Designing a minibinder against a bacterial helix-turn-helix transcriptional regulator

This site poses a problem of mixed chemistry: a binder must cover leucines, isoleucines and a tryptophan while accommodating the charged side chains around them. The target is a bacterial helix-turn-helix transcriptional regulator, and the binder is an 82-residue minibinder that meets it with two helices. All structures and binding effects here are predictions, so experiments might show otherwise.

Target sequence: MIIDGKEYEYEIGGETYYCALDVTMSFIGGKWKTIVLWYLRKGNKRFGELKKLIPPITEKMLSLQLKELERDNIVKRTIYPEVPPRVEYELTEEGKTLLPLLEEIAAWGRRKGSLEGVVREVKR

Starting binder: GDAADAAEDAAFMREASRLLQRIFRRWLRRVRREYRAEGLTGPADQRSLARAVNHARQLLFNLFLGMWRFHRRRRRRRRRRS

Structure prediction before any mutation:
Amino acid sequence: MIIDGKEYEYEIGGETYYCALDVTMSFIGGKWKTIVLWYLRKGNKRFGELKKLIPPITEKMLSLQLKELERDNIVKRTIYPEVPPRVEYELTEEGKTLLPLLEEIAAWGRRKGSLEGVVREVKR
Amino acid sequence: GDAADAAEDAAFMREASRLLQRIFRRWLRRVRREYRAEGLTGPADQRSLARAVNHARQLLFNLFLGMWRFHRRRRRRRRRRS
């Protein structure tokens, strides 16, 4: 869970649990798609900008997610022929139809975050 | 103990199912309305809508997983405090 740019987690019984990301979800890959779409909601982003916004994602996984979204016409990749080439990603019109759904997901998270009561910054 | 946990999980599943169905139906009505208003009624537009629906289902599955993990964390925390 990220609040004001700081990463937070739950520590229970000496074990560390990161923000609902349990290893199982990372193997499914579906959560990364949601997070990538969330950060594209406000406009074009470069690969490096997305990586910086999603620190736990590996470059390989981010590349995979973007390729899948591009294949399905949810995200558009544009290559500007600069030196070095500049590559940007943005939502297509089809992808933009998902934005109201992303807002519902975010609203749920905000409501539950306010009900949780205890959040600790991890220093390990 | 185990019976109480099962009851909590069953209640979670009912509430989660209701919320997810409501979110999906509202979203789908909105998108269909938008497609009709823009005159997007041909076969290619229907394939486009189908792709959006497939991704919407994936997003809702991810929301369900987040809801489930939140439910399980709260249950574990209450048990440790008691």

Each trial mutates the template, meaning the best design so far. Mutated residues always belong to the binder, and their contact partners to the target.

Trial 1. Q: On helix 2, N54 has no lasting partner and L65 rests against target M25. What do N54R and L65R do? A: The variant is predicted to bind better and becomes the template. R54 forms a salt bridge with D72, while R65 only grazes I28 and K31. The new charge pair is the likelier cause, though neither mutation is tested alone.

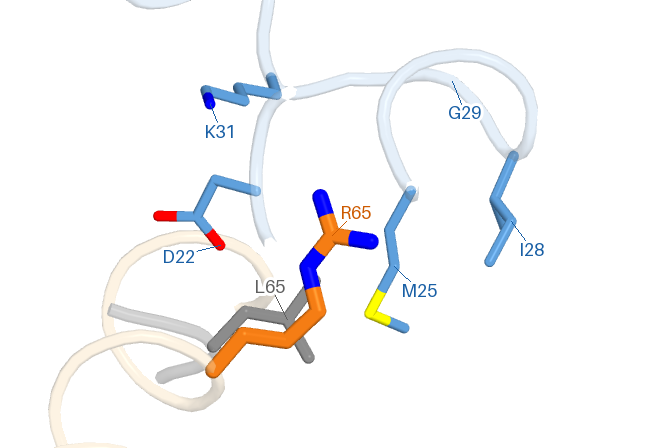
L65R near target M25, I28 and K31, with the old side chain gray, the new one orange and target residues blue. The close-ups each come from a single predicted structure, whose polar contacts are dashed; the description keeps to bonds found in a majority of the models.

Trial 2. Q: R26 on helix 1 pairs with target E104, and R80 near the end of helix 2 has no regular contact. How do R26K and R80E fare? A: Predicted binding is about the same, and the template stays. K26 keeps the salt bridge and E80 remains free, suggesting that either positive side chain serves at position 26.

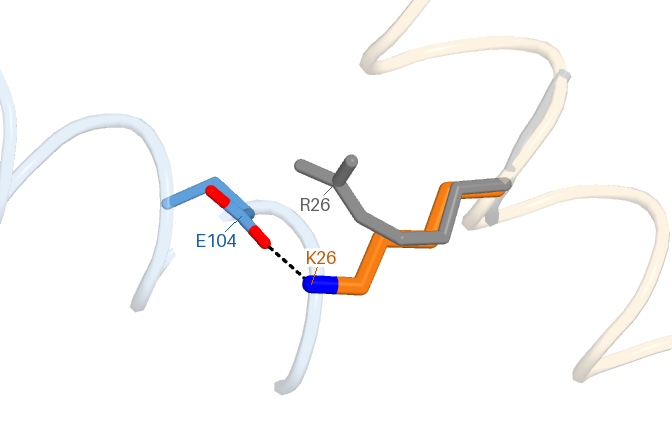
R26K beside target E104, with the old binder overlaid on the new pose.

Trial 3. Q: Q21 and E38 on helix 1 lack stable partners, while F70 on helix 2 lies against target W108, K112 and E116. What follows from Q21E, E38R and F70E? A: The variant is predicted to bind about equally well and is not kept. The binder moves, with E21 still free, R38 bridging to E93, and E70 near the similarly negative E116. A favorable charge pair may offset an unfavorable one.

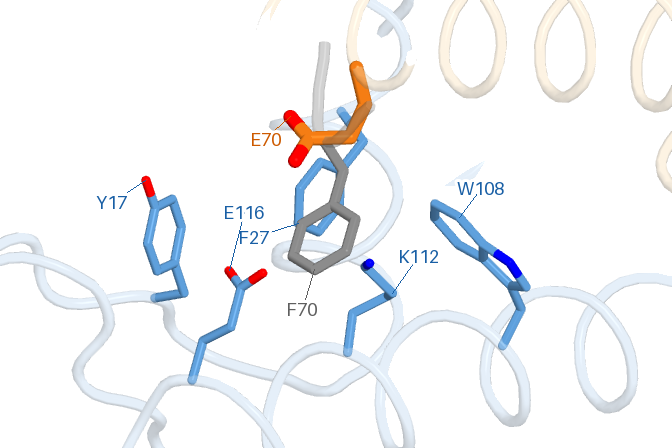
F70E among target W108, K112 and E116.

Trial 4. Q: Along helix 2, A52 skims target E94, T97 and L98, L59 nestles among T34, L98, L101 and L102, and R77 pairs with E116. What about A52F, L59M and R77Y? A: This design is predicted to bind far worse. It has no reliable placement, so its contacts are unknown. A phenyl ring may be too large for position 52, but the other mutations could contribute.

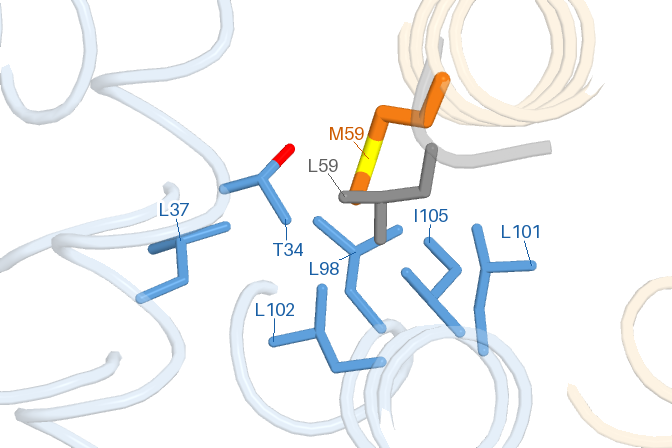
L59M with target T34, L98, L101 and L102.

Trial 5. Q: V31 on helix 1 touches target T97, while R51 on helix 2 hydrogen-bonds to the D72 backbone and pairs with E94. What is the effect of V31Q and R51K? A: Far worse binding is predicted, with no dependable bound arrangement. Glutamine makes a nonpolar contact polar, and lysine keeps the charge without arginine's broad hydrogen-bonding group. Either could account for the loss.

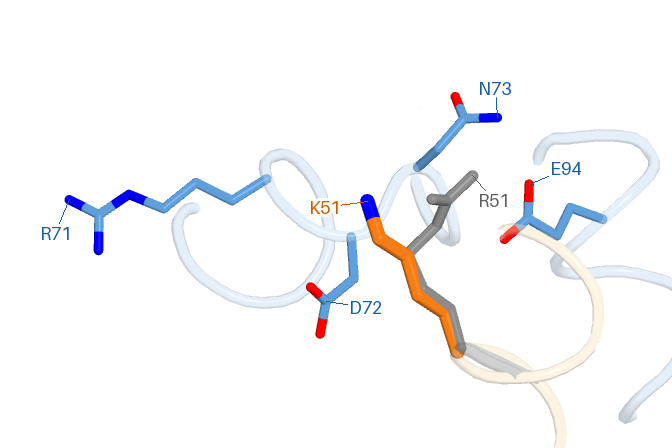
R51K near target D72 and E94, with the variant overlaid on the earlier pose.

Trial 6. Q: R30 on helix 1 leans on target P100, and A52 sits lightly by E94, T97 and L98. How do R30M and A52E compare with the template? A: They are predicted to make binding far worse, and the binder's position becomes uncertain. A plausible cause is the new carboxylate, which would lie between acidic E94 and nonpolar L98.

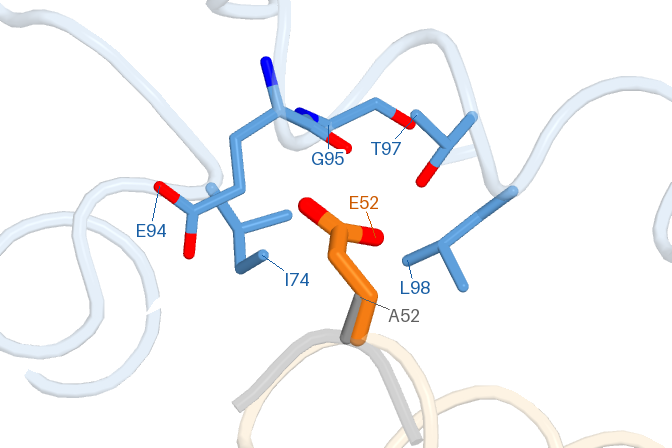
A52E near target E94, T97 and L98, with the variant overlaid on the earlier pose.

Trial 7. Q: L59 contacts target T34, L98, L101 and L102, and G66, further along helix 2, just reaches W108. What happens with L59T and G66I? A: The prediction is much worse binding, without a trustworthy structure. Threonine may be too small and polar for the leucine cluster, or isoleucine may crowd W108.

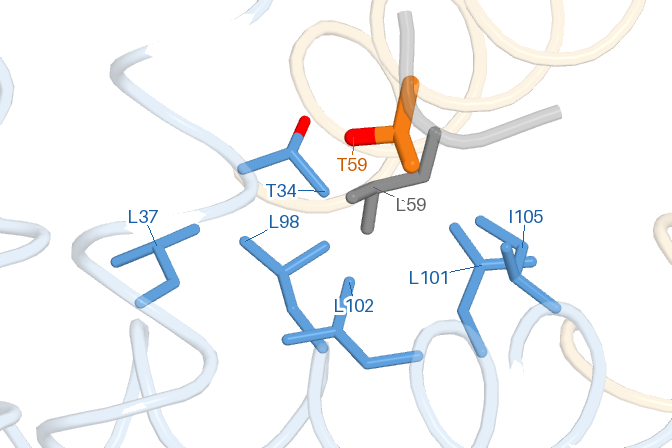
L59T facing target T34, L98, L101 and L102.

Trial 8. Q: R30 meets target P100, whereas R69 on helix 2 has no consistent partner. What do R30E and R69E do? A: Predicted binding hardly changes, so the template stands. E30 lets go of P100, and E69 lies against F27. The P100 contact seems dispensable, which points toward A52E as the problem in trial 6.

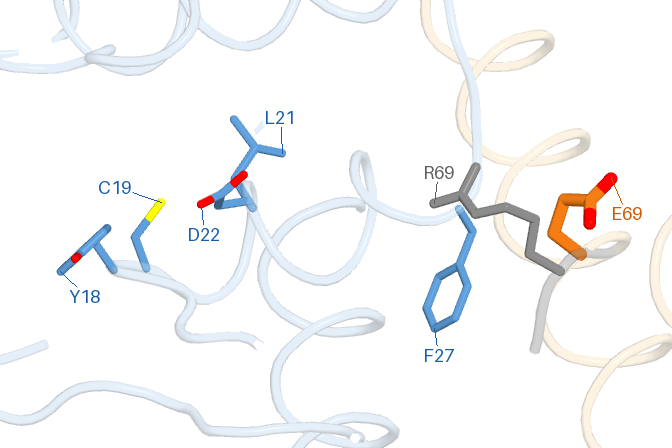
R69E near target L21, D22 and F27.

Trial 9. Q: W27 on helix 1 hydrogen-bonds to the target's T97 backbone and covers L98 and L101. N62 on helix 2 hydrogen-bonds to T34 and the G30 backbone. What comes of W27Y and N62M? A: The pair is predicted to bind far worse. In an altered pose, Y27 retains only L98, and M62 lies against M25, I28 and K31. Both positions lose their hydrogen bonds, which the new packing probably cannot replace.

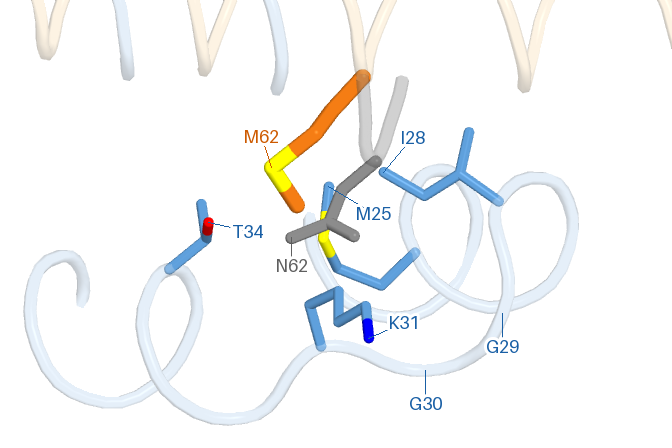
N62M among target M25, I28, G30, K31 and T34.

Trial 10. Q: L19 on helix 1 makes no lasting contact. H55 on helix 2 touches target K33, D72, I74 and L98, with a hydrogen bond to D72. How do L19F and H55V fare? A: Better binding is predicted, and both mutations enter the template. F19 reaches W108, and V55 still touches D72, I74 and L98. As the binder resettles, its L59 trades L98 and L101 for K33, its F61 gains M25, and its F70 trades W108 for V118. Aromatic packing at 19 or a compact nonpolar group at 55 could explain the gain.

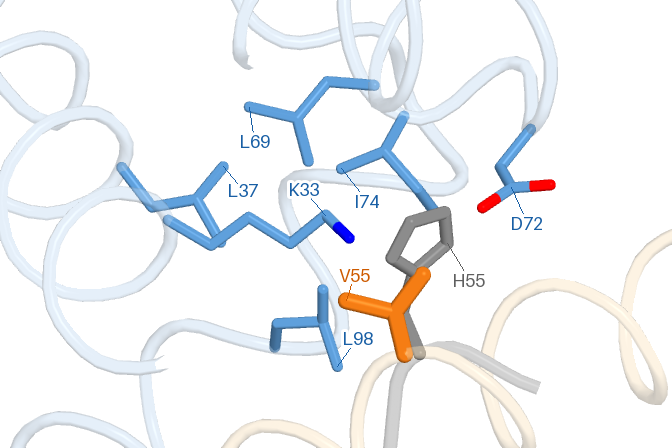
H55V beside target K33, D72, I74 and L98.

Trial 11. Q: F19 lies against target W108, R54 pairs with D72, and F70 touches K112, E116 and V118. What about F19L, R54N and F70E? A: The variant is predicted to bind worse. L19 and E70 only brush W108 and K112 respectively, and N54 loses the salt bridge. The binder also moves, rearranging other contacts. Undoing two earlier mutations probably costs binding, but their effects cannot be separated from that of F70E.

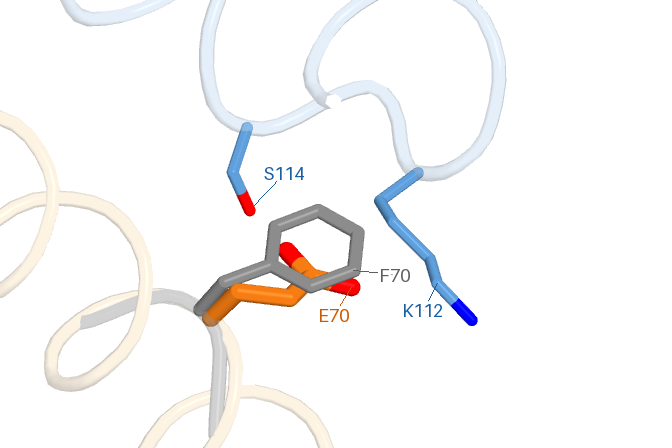
F70E near target K112 and S114, with the old binder overlaid on the new pose.

Trial 12. Q: On helix 2, A56 lightly meets target L98 and L101, and R73 rests on V122. What follows from A56M and R73V? A: Predicted binding is far worse, and no convincing complex emerges. Methionine may overfill the space beside the leucines, although an effect of R73V cannot be excluded.

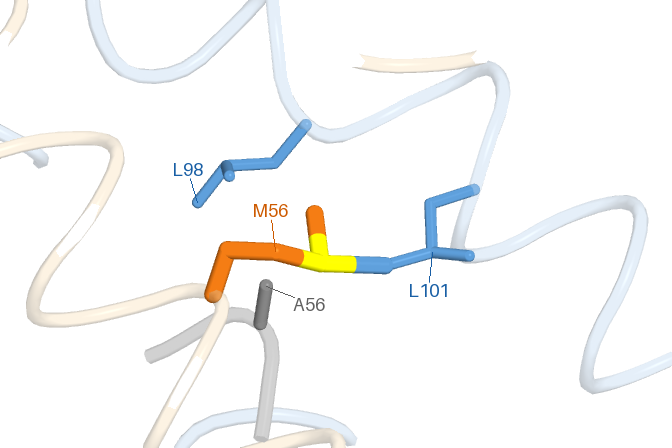
A56M beside target L98 and L101.

Trial 13. Q: R54 pairs with target D72, while late in helix 2, R76 is unengaged and R77 grazes V118. What do R54A, R76Q and R77E do? A: Together they are predicted to make binding worse. In the shifted complex, A54 and Q76 have no stable partners, and E77 approaches E116. The lost salt bridge and the repulsion between acids are both likely costs.

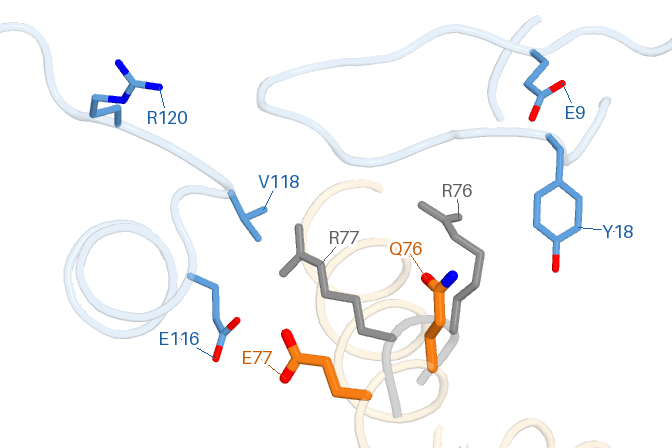
R77E and R76Q with target E116, V118 and R120.

Trial 14. Q: A56 skims target L98 and L101, and F70 contacts K112, E116 and V118. What is the effect of A56G and F70E? A: This design is predicted to bind worse. G56 still skims the leucines, but E70 scarcely reaches K112. The binder moves, and its F61 and R74 lose their packing against M25 and E116 respectively. Glycine may loosen the helix, and losing the ring may also matter, although trial 3 absorbs F70E in a different setting.

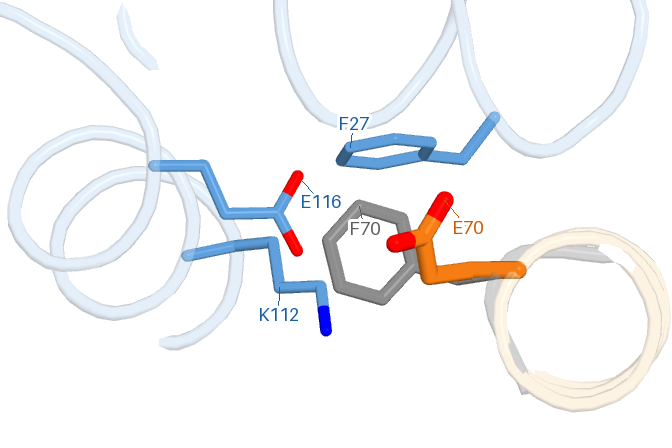
F70E near target F27, K112 and E116, with the old binder overlaid on the new pose.

Trial 15. Q: L63 on helix 2 sits against target I105 and W108, and R69 is free. How do L63I and R69F fare? A: Worse binding is predicted. I63 keeps I105 but loses W108, F69 finds no partner, and the repositioned binder gives up packing with M25, K31 and V118. Isoleucine branches closer to the backbone than leucine and may fit this spot less well.

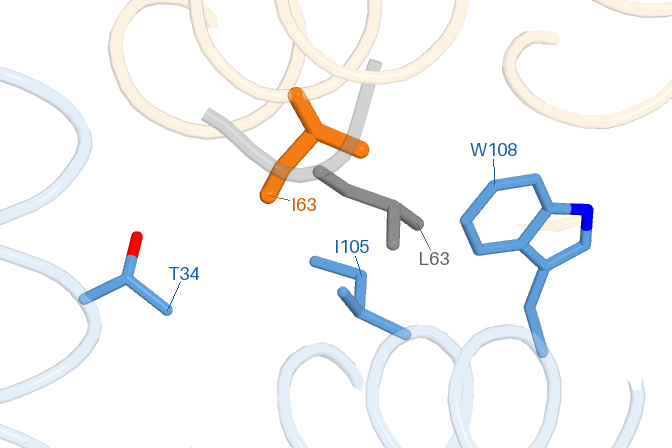
L63I with target T34, I105 and W108.

Trial 16. Q: N62 lies along target G30 and K31, hydrogen-bonding to the K31 backbone, and M67 on helix 2 touches W108. What happens with N62H and M67K? A: The variant is predicted to bind far worse and cannot be placed with confidence. As in trial 9, a larger residue at 62 may disrupt backbone hydrogen bonding, while lysine puts a charge on a nonpolar contact.

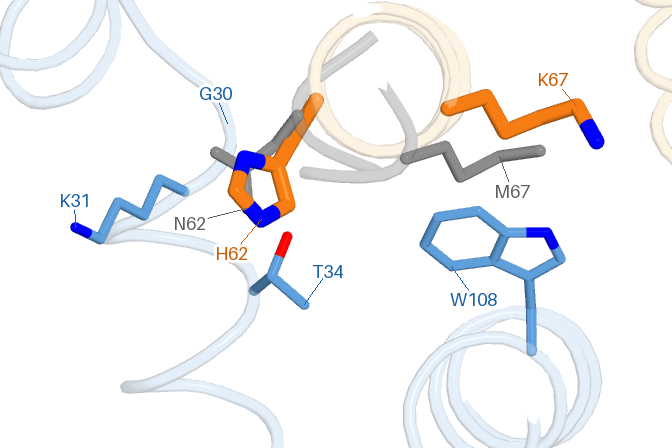
N62H and M67K with target G30, K31, T34 and W108.

Trial 17. Q: R51 links target D72 and E94, R65 brushes M25, and R76 has no regular partner. What comes of R51Q, R65N and R76K? A: Binding is predicted to be worse. Q51 still touches D72 but loses the backbone hydrogen bond and the E94 salt bridge. As the binder moves, its N65 meets D22 and hydrogen-bonds to S26, its S48 settles against E94, and K76 stays free. These gains apparently fail to make up for the loss of R51.

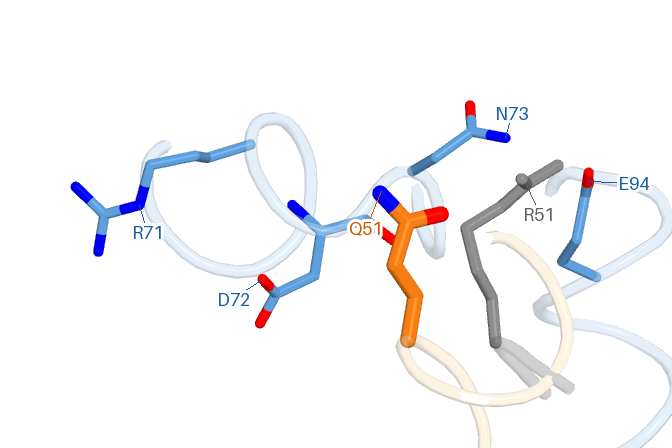
R51Q beside target D72, N73 and E94.

Trial 18. Q: E38 is unengaged, A52 lightly meets target I74, E94, T97 and L98, and L59 contacts K33, T34 and L37. What do E38K, A52V and L59I do? A: The result is predicted to bind better and becomes the template. V52 fits against E94 and L98, I59 reaches L102, and K38 just brushes E93. The binder shifts, shedding some packing at its R51, F61 and N62. Valine may fill a space unsuited to phenylalanine or glutamate, and isoleucine may fit where methionine and threonine do not, but no mutation here is isolated.

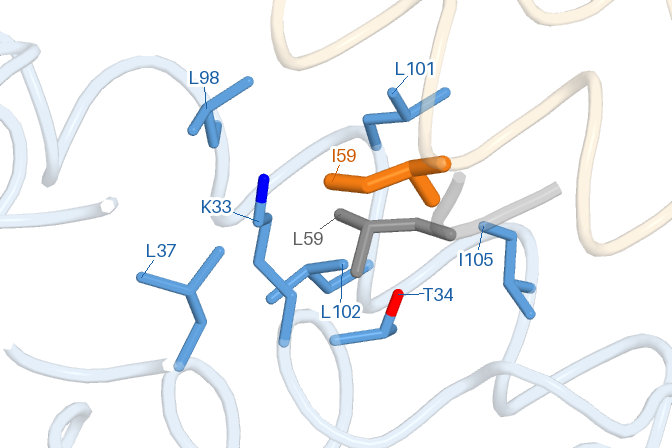
L59I among target K33, T34, L37 and L102.

The best design overall is that of trial 18, which is predicted to bind far better than the start and has a confidently modelled interface. It carries L19F, E38K, A52V, N54R, H55V, L59I and L65R.

Final binder: GDAADAAEDAAFMREASRFLQRIFRRWLRRVRREYRAKGLTGPADQRSLARVVRVARQILFNLFRGMWRFHRRRRRRRRRRS

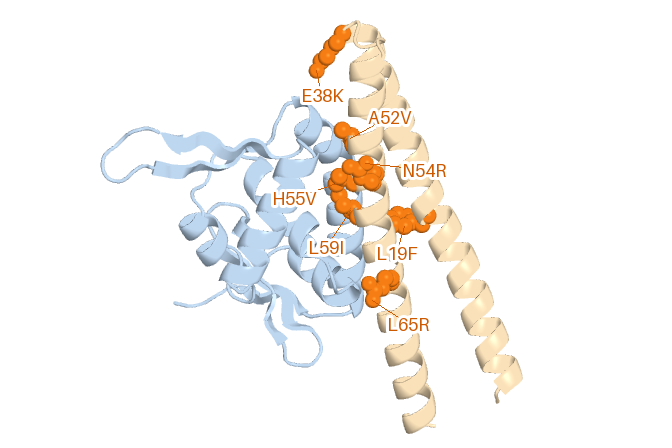
The final complex, with the target pale blue, the binder pale orange and side chains that differ from the start as orange spheres.

For this target, the predictions favor a closely fitted nonpolar center. Binder W27, V52, V55, I59 and L60, helped by I23, cover target I74, L98, L101 and L102, with W27 also hydrogen-bonding to the T97 backbone. Nearby, aromatic F19 and flexible M67 meet target W108, L63 meets I105, and V31 meets T97.

Around that center, they favor positive side chains facing the target's acids: arginine or lysine at 26 for E104, and arginines at 51 and 54 for E94 and D72. A small hydrogen-bonding residue, asparagine, suits position 62 beside the target's G30 loop.

Because the mutations come in groups, the cautions are inferences. The predictions argue against bulk at 52 or 56, polar replacements at 31, 59 or 67, and acids at 52, 70 or 77, near target E94 and E116. They also discourage giving up the backbone hydrogen bonds made by binder W27, R51 and N62.